# Side chains at an antibody interface with a MoaD/ThiS family protein

Our target was a MoaD/ThiS family protein from Alphaproteobacteria: MVEVTLWGSLAALAGGKSKVEIEAKDIRELFRKLAEQYPGLEPLIEKGIAVAIDGTIYRDTWSKELPQGAEIFLLPRLAGG

We began with this antibody Fv, its heavy (H:) and light (L:) chains each numbered sequentially: VH: QVQLQESGPGLVKPSETLSLTCTVSGFSVSSYHLHWVRQAPGKGLEWLGVILNKNFALYNTPFTSRLTISVDTSKNQFSLKLSSVTAADTAVYYCARYDGGVIDHWGQGTLVTVSS VL: EIVLTQSPDFQSVTPKEKVTITCRASLSIGIFLHWYQQKPDQSPKLLIKHASELMSGIPSRFSGSGSGTDFTLTINSLEAEDAATYYCQQNYGSEFTFGQGTKLEIK

Co-folded model of the target and the binder:
Amino acid sequence: MVEVTLWGSLAALAGGKSKVEIEAKDIRELFRKLAEQYPGLEPLIEKGIAVAIDGTIYRDTWSKELPQGAEIFLLPRLAGG
Amino acid sequence: QVQLQESGPGLVKPSETLSLTCTVSGFSVSSYHLHWVRQAPGKGLEWLGVILNKNFALYNTPFTSRLTISVDTSKNQFSLKLSSVTAADTAVYYCARYDGGVIDHWGQGTLVTVSS
Amino acid sequence: EIVLTQSPDFQSVTPKEKVTITCRASLSIGIFLHWYQQKPDQSPKLLIKHASELMSGIPSRFSGSGSGTDFTLTINSLEAEDAATYYCQQNYGSEFTFGQGTKLEIK
Repeated sequence: MVEVTLWGSLAALAGGKSKVEIEAKDIRELFRKLAEQYPGLEPLIEKGIAVAIDGTIYRDTWSKELPQGAEIFLLPRLAGG
Repeated sequence: QVQLQESGPGLVKPSETLSLTCTVSGFSVSSYHLHWVRQAPGKGLEWLGVILNKNFALYNTPFTSRLTISVDTSKNQFSLKLSSVTAADTAVYYCARYDGGVIDHWGQGTLVTVSS
Repeated sequence: EIVLTQSPDFQSVTPKEKVTITCRASLSIGIFLHWYQQKPDQSPKLLIKHASELMSGIPSRFSGSGSGTDFTLTINSLEAEDAATYYCQQNYGSEFTFGQGTKLEIK
């Protein structure tokens, strides 16, 4: 179980929650479960949401594992807003 | 009640580091995302950055090489350091709280003048 | 960077008139636009969030509308206390931006 913070416009697409708890081992599983629970996130996930794990930003490394107790942030696309 | 108050030197010499502290009450710095915004005299608001937790901050792109925002949970404070300042950094500096997808509370602001 | 362009920069208005201020975004930002009021020598104050949602304690003469790139703040019957500078702000992206501001003065 990881706690994920949704930054910027992403929170509105998760029912107004800025933090959600998801059981996921890596970014791929996290995105799949987020899209299932919050379908409005799927288009943004497909366009490329950045994931910050303990202050390091990952943009296209979906196999990256989510450490227990890690601080995880989802960031909207940086280049287009 | 929610309050934020900026503090620090009002005068900083060019090329030195501008350092400000925001002391908050009515909430914990660890429970909210906290912003710095500035306003040059007679000018508009400029977003500087946000601290999301003690290990992660986002900065306005022009400031990424000069700006550090940090938090001290034991003092219930967060701070701003802006290095290599010039006269262009003269401004009123505001700290602010982010909640519910918006900046909902602002400090009173503190003027920092960069001058020889 | 998402640029917000406000219009007008300055307007001198008569009390009880309707005032309209616009904000245009350089790309579509959905409803992720917010309006702030700043009176002289005061901190900004949030008026409207998410384009149209009036904050608690704000007079009902204020309203907001728009989505995408074009947004409007309306003051339906201007009061003397509404003399201030108004800013739009976006949080659609990961970096926030403000419009350049619109200053309203009372005739």

Nothing here was measured in an experiment; the structures and the effects on binding were all computational predictions.

## Around target Trp7 and Ser9

The first mutant, H:V50F, replaced a CDR-H2 valine that rested against target Trp7. By prediction, it probably bound far less tightly than the starting design, our current lead. No reliable bound structure emerged, but a phenyl ring may have been too bulky for the space beside the tryptophan.

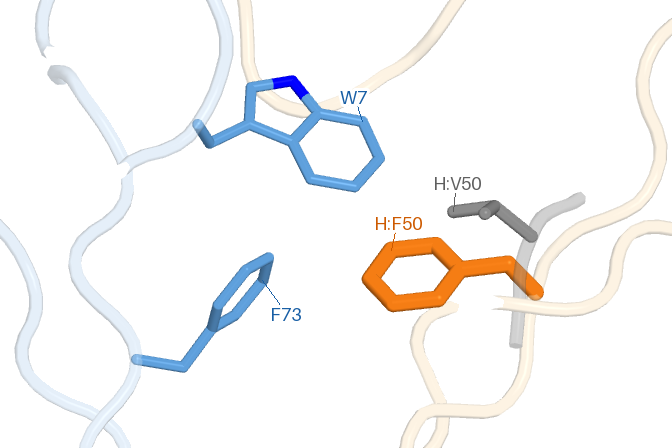
H:V50F beside target Trp7 and Phe73, with the old side chain gray, the new one orange and target residues blue. The close-ups each come from a single predicted structure, whose polar contacts are dashed; the text follows the consensus of the predictions, so the two can differ.

In CDR-L3, L:Y92F removed the hydroxyl from a tyrosine whose backbone hydrogen-bonded to target Ser9. Affinity was estimated to be close to the current lead's. The phenylalanine kept backbone bonding to Ser9 and also lay against it, which suggested that the hydroxyl was dispensable.

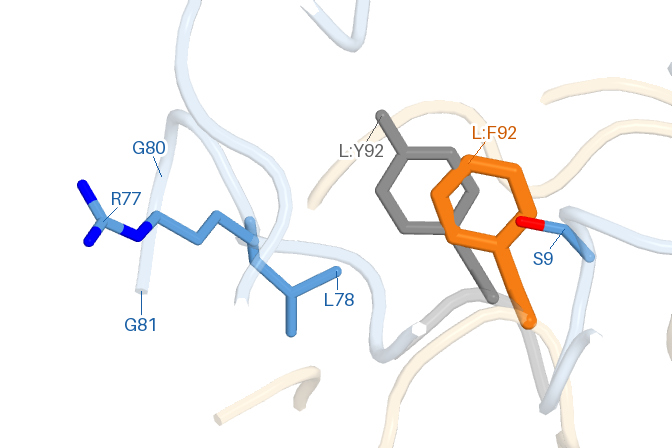
L:Y92F with target Ser9, Arg77 and Leu78.

Further along that loop, L:F96L changed a ring that contacted target Trp7. The computed verdict was essentially unchanged binding. Leucine only grazed the tryptophan, so close packing from this position apparently mattered little.

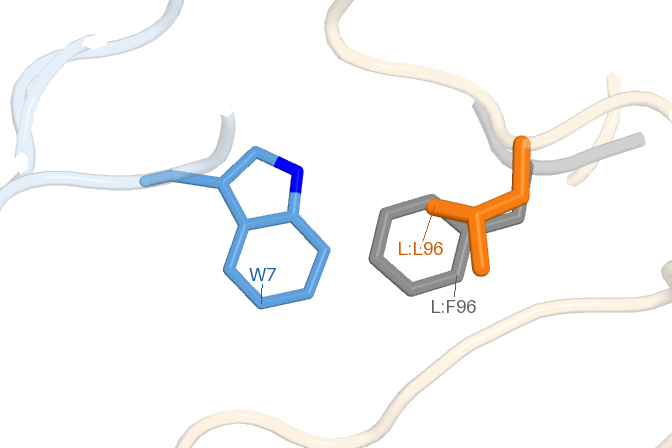
L:F96L beside target Trp7.

With L:Y92N we returned to the tyrosine whose backbone bonded to target Ser9. The binder bearing it underperformed the current lead in the predictions, and its placement was uncertain. Since phenylalanine had been tolerated, the position may have needed a large or aromatic side chain.

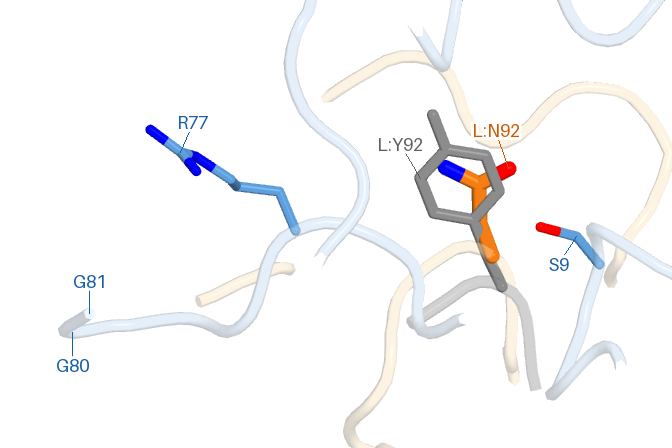
L:Y92N with target Ser9, Arg77, Gly80 and Gly81.

## CDR-H2 and the light-chain loops

H:L52P put proline in place of a CDR-H2 leucine that touched target Trp7 and Phe73. The calculations indicated that this probably left the antibody binding much less tightly. They gave no dependable structure, though proline could have both reduced the hydrophobic contact and distorted the loop.

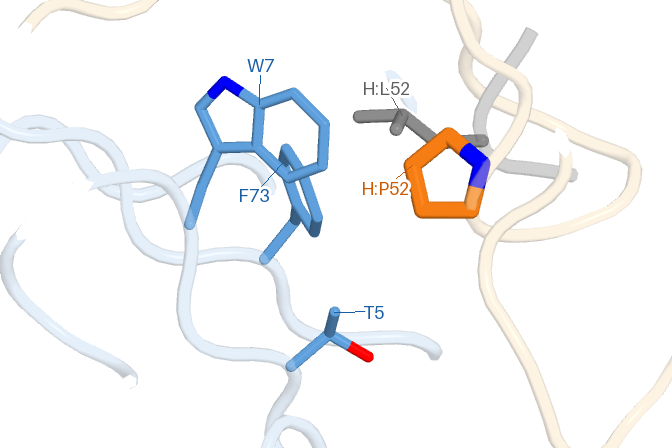
H:L52P with target Thr5, Trp7 and Phe73.

Over in CDR-L1, L:L27Q replaced a leucine with no lasting target contact. Estimated affinity stayed near that of the current lead. Glutamine made no lasting contact either, which likely explained the indifference, although a hydrogen bond from H:Asn55 to target Glu71 disappeared.

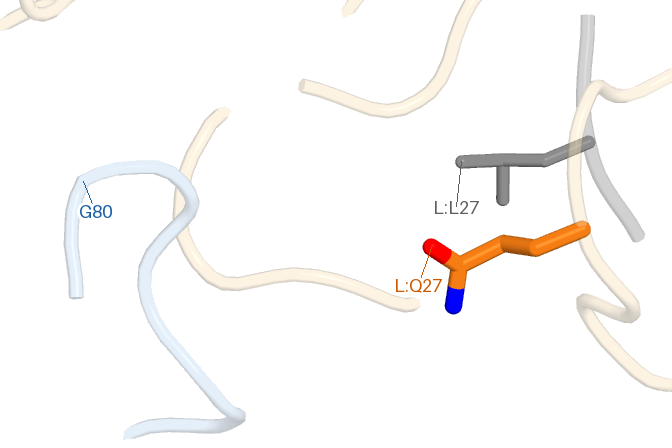
L:L27Q with target Gly80.

H:L58W enlarged a CDR-H2 side chain lying against target Trp7 and Leu75. The predicted verdict was reduced binding. The complex could not be modelled with confidence; perhaps the indole did not fit where leucine had.

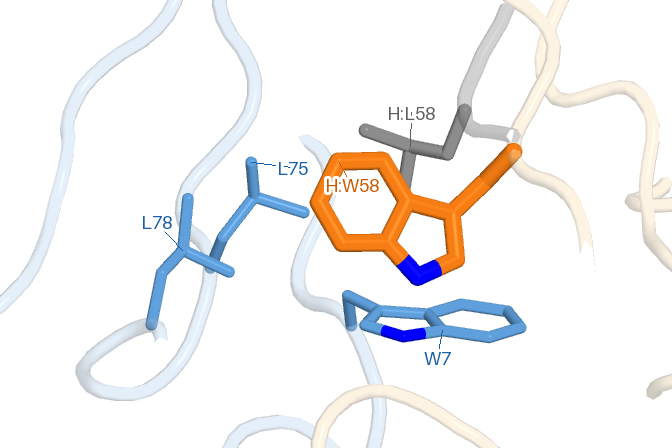
H:L58W with target Trp7, Leu75 and Leu78.

L:S94D changed a CDR-L3 serine whose backbone hydrogen-bonded to target Trp7. This mutant was predicted to fall far short of the current lead. With no trustworthy geometry to inspect, we could only infer that a carboxylate, which is costly to remove from water, suited these largely nonpolar surroundings poorly.

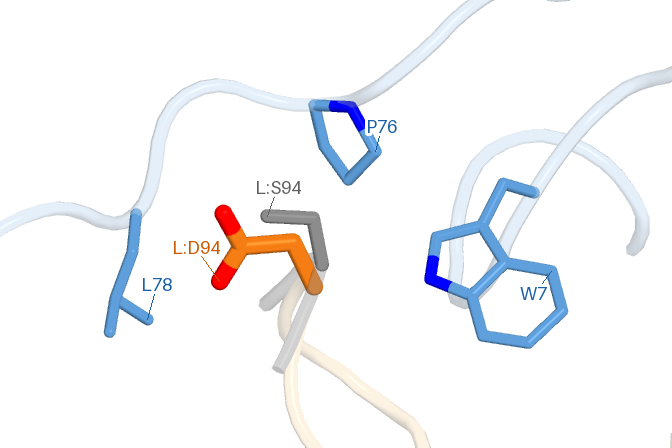
L:S94D with target Trp7, Pro76 and Leu78.

Nearby, L:N91L replaced an asparagine that shared a backbone-to-backbone hydrogen bond with target Ser9. In the modelling, it probably loosened binding relative to the current lead. The bound arrangement remained unresolved, but the asparagine side chain may have helped hold that backbone in position.

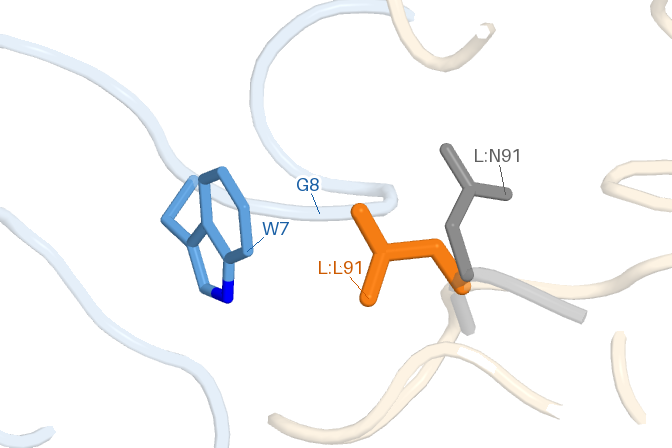
L:N91L with target Trp7 and Gly8.

H:L52G removed the leucine side chain that met target Trp7 and Phe73. Affinity was estimated to be far lower, so the starting design remained the current lead. No convincing structure resulted, yet glycine and proline together pointed to a need for leucine's hydrophobic bulk, or for the loop shape it supported.

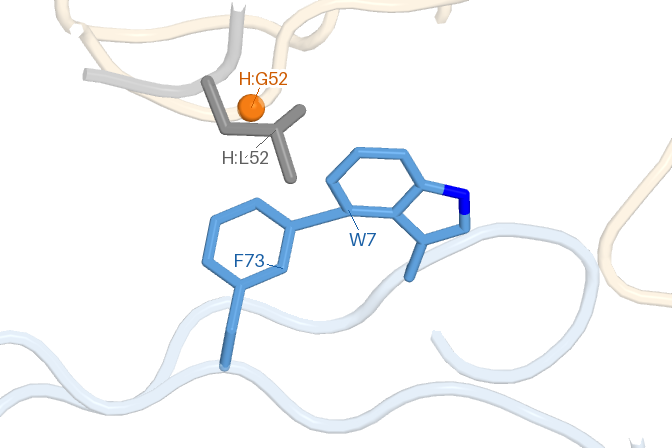
H:L52G with target Trp7 and Phe73.

## CDR-L3, CDR-H2 and the target's C-terminal stretch

L:E95Y exchanged a CDR-L3 glutamate that had no persistent contact with the target. The computed verdict was greatly improved binding, and this mutant became the current lead. The tyrosine settled against target Leu78, while L:Phe32 gained contact with target Leu13, and L:Tyr92 with target Leu44 and Arg77. Covering a hydrophobic residue with a ring likely helped seat the light chain more closely.

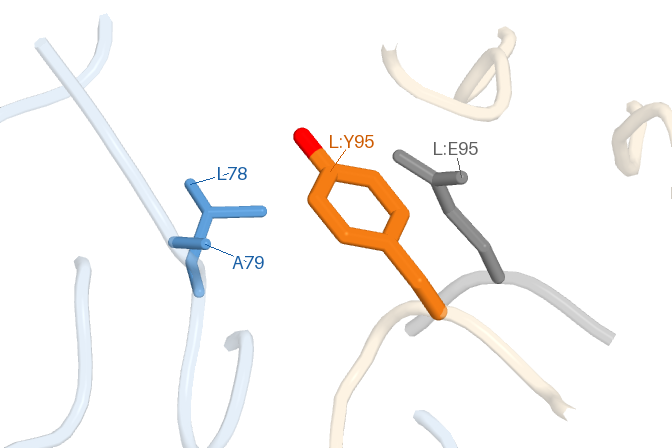
L:E95Y with target Leu78 and Ala79.

On that background, H:N55R replaced a CDR-H2 asparagine hydrogen-bonded to target Glu71. The binder bearing it was predicted to perform like the current lead, and it was not kept. Arginine lay against Glu71 and formed a salt bridge, but H:Asn53 lost its hydrogen bond to the same glutamate, so gain and loss may have cancelled.

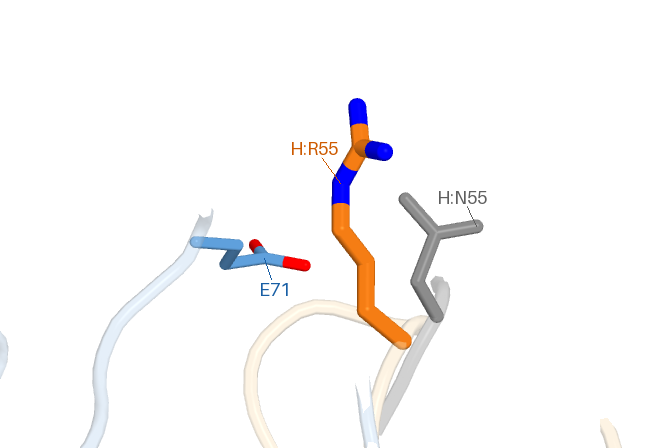
H:N55R with target Glu71.

H:L58V shortened a leucine that, in the current lead, only brushed target Trp7 and Leu78. Modelled binding was probably much weaker. Valine made just a glancing contact with target Leu75, and such faint contacts did not explain so large an effect. Taken with the tryptophan mutant, it hinted at a need for leucine's particular size and shape.

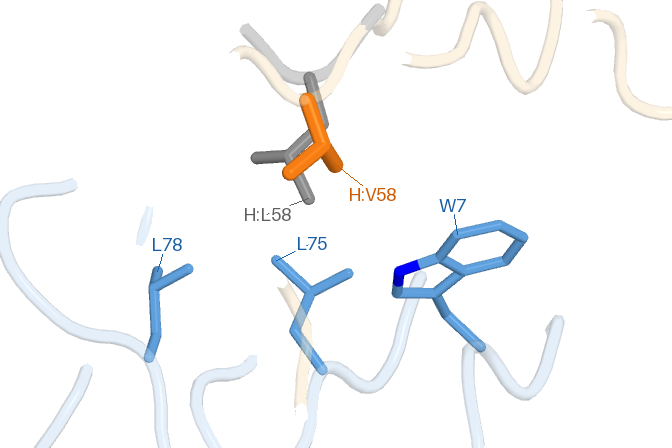
H:L58V with target Trp7, Leu75 and Leu78.

L:N91W revisited the asparagine whose backbone paired with that of target Ser9. Its affinity was estimated to lie far below the current lead's, and no binding mode could be assigned confidently. As with leucine, a bulkier, more hydrophobic group may have disturbed a tight part of the loop.

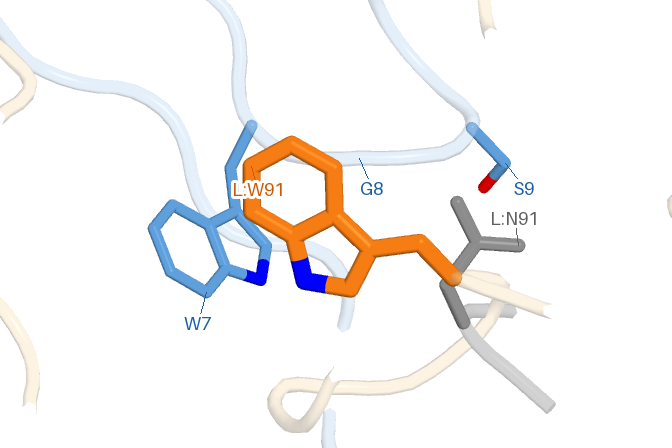
L:N91W with target Trp7, Gly8 and Ser9.

L:G93L added a side chain where a CDR-L3 glycine had lightly touched target Pro76 and Arg77. The predicted verdict was improved binding, and the substitution joined L:E95Y in the current lead. Leucine packed against both residues, plausibly filling vacant space, and L:Tyr92 gained a backbone-to-backbone hydrogen bond with target Ser9. Those gains seemed to outweigh the loss of contact between H:Phe56 and target Gly55, and between L:Tyr92 and target Arg77.

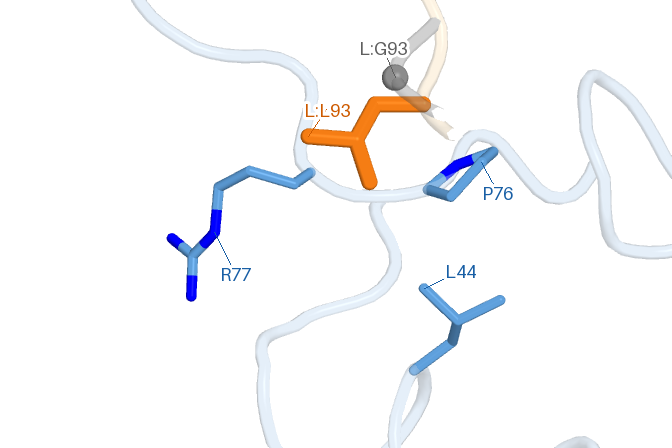
L:G93L with target Leu44, Pro76 and Arg77.

## Around target Glu71 and Phe73

In CDR-H2, H:N53S replaced an asparagine that hydrogen-bonded to target Glu71. The binder bearing it outperformed the current lead in the predictions and took its place. Serine kept the hydrogen bond, and H:Phe56 regained contact with target Gly55. The shorter side chain may have let the loop sit closer.

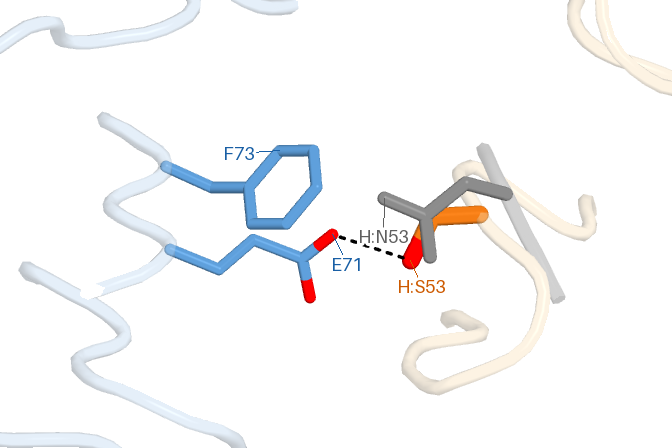
H:N53S with target Glu71 and Phe73.

H:F56L changed the CDR-H2 ring that spread across target Ala52, Gly55, Ile57, Phe73 and Leu75. By prediction, it probably bound about as tightly as the current lead, which stayed in place. Leucine still reached target Ala52, Ile57 and Phe73, and a new contact between H:Ser53 and target Phe73 may have offset the smaller footprint.

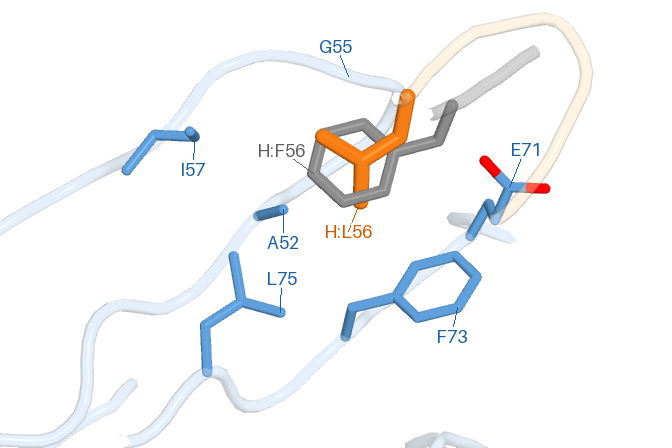
H:F56L with target Ala52, Gly55, Ile57, Phe73 and Leu75.

## The interface as a whole

The best design overall carried L:E95Y + L:G93L + H:N53S. It was predicted to bind far better than the starting design, and its interface was modelled with confidence.

Its sequence was: VH: QVQLQESGPGLVKPSETLSLTCTVSGFSVSSYHLHWVRQAPGKGLEWLGVILSKNFALYNTPFTSRLTISVDTSKNQFSLKLSSVTAADTAVYYCARYDGGVIDHWGQGTLVTVSS VL: EIVLTQSPDFQSVTPKEKVTITCRASLSIGIFLHWYQQKPDQSPKLLIKHASELMSGIPSRFSGSGSGTDFTLTINSLEAEDAATYYCQQNYLSYFTFGQGTKLEIK

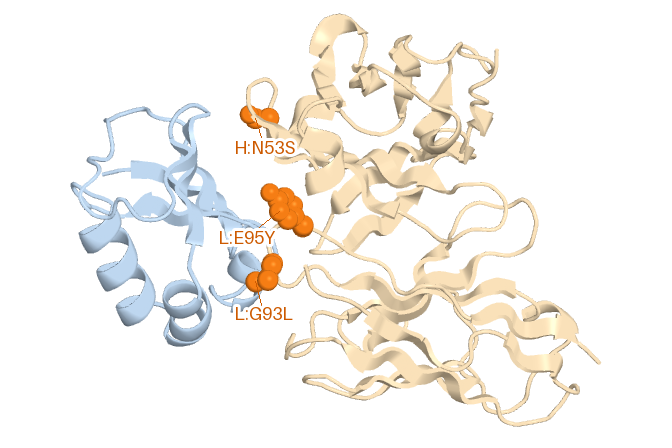
The whole final complex, with the target pale blue, the binder pale orange and the side chains changed by L:E95Y + L:G93L + H:N53S as orange spheres.

So what did the predictions favor? At the center, they favored a snug enclosure for target Trp7, built from H:His33, H:His35, H:Val50, H:Leu52, H:Leu58, H:Tyr98 and L:Phe96. Moderate aliphatic side chains did best at H:50, H:52 and H:58, whereas L:96 accepted phenylalanine or leucine.

Along CDR-L3, they favored nonpolar cover for the target's stretch from Pro76 to Leu78, supplied by leucine at L:93 and especially tyrosine at L:95. The backbone hydrogen bonds to target Trp7 and Ser9 came from positions that preferred compact polar residues, at L:91 and L:94, or an aromatic ring, at L:92. In CDR-H2, serine at H:53 was the preferred partner for target Glu71, a salt bridge from H:55 brought no net gain, and either phenylalanine or leucine served at H:56.

The choices to avoid, by these predictions, were large rings at H:50 and H:58, the shorter valine at H:58, proline or glycine at H:52, bulky hydrophobic residues at L:91, asparagine at L:92 and aspartate at L:94.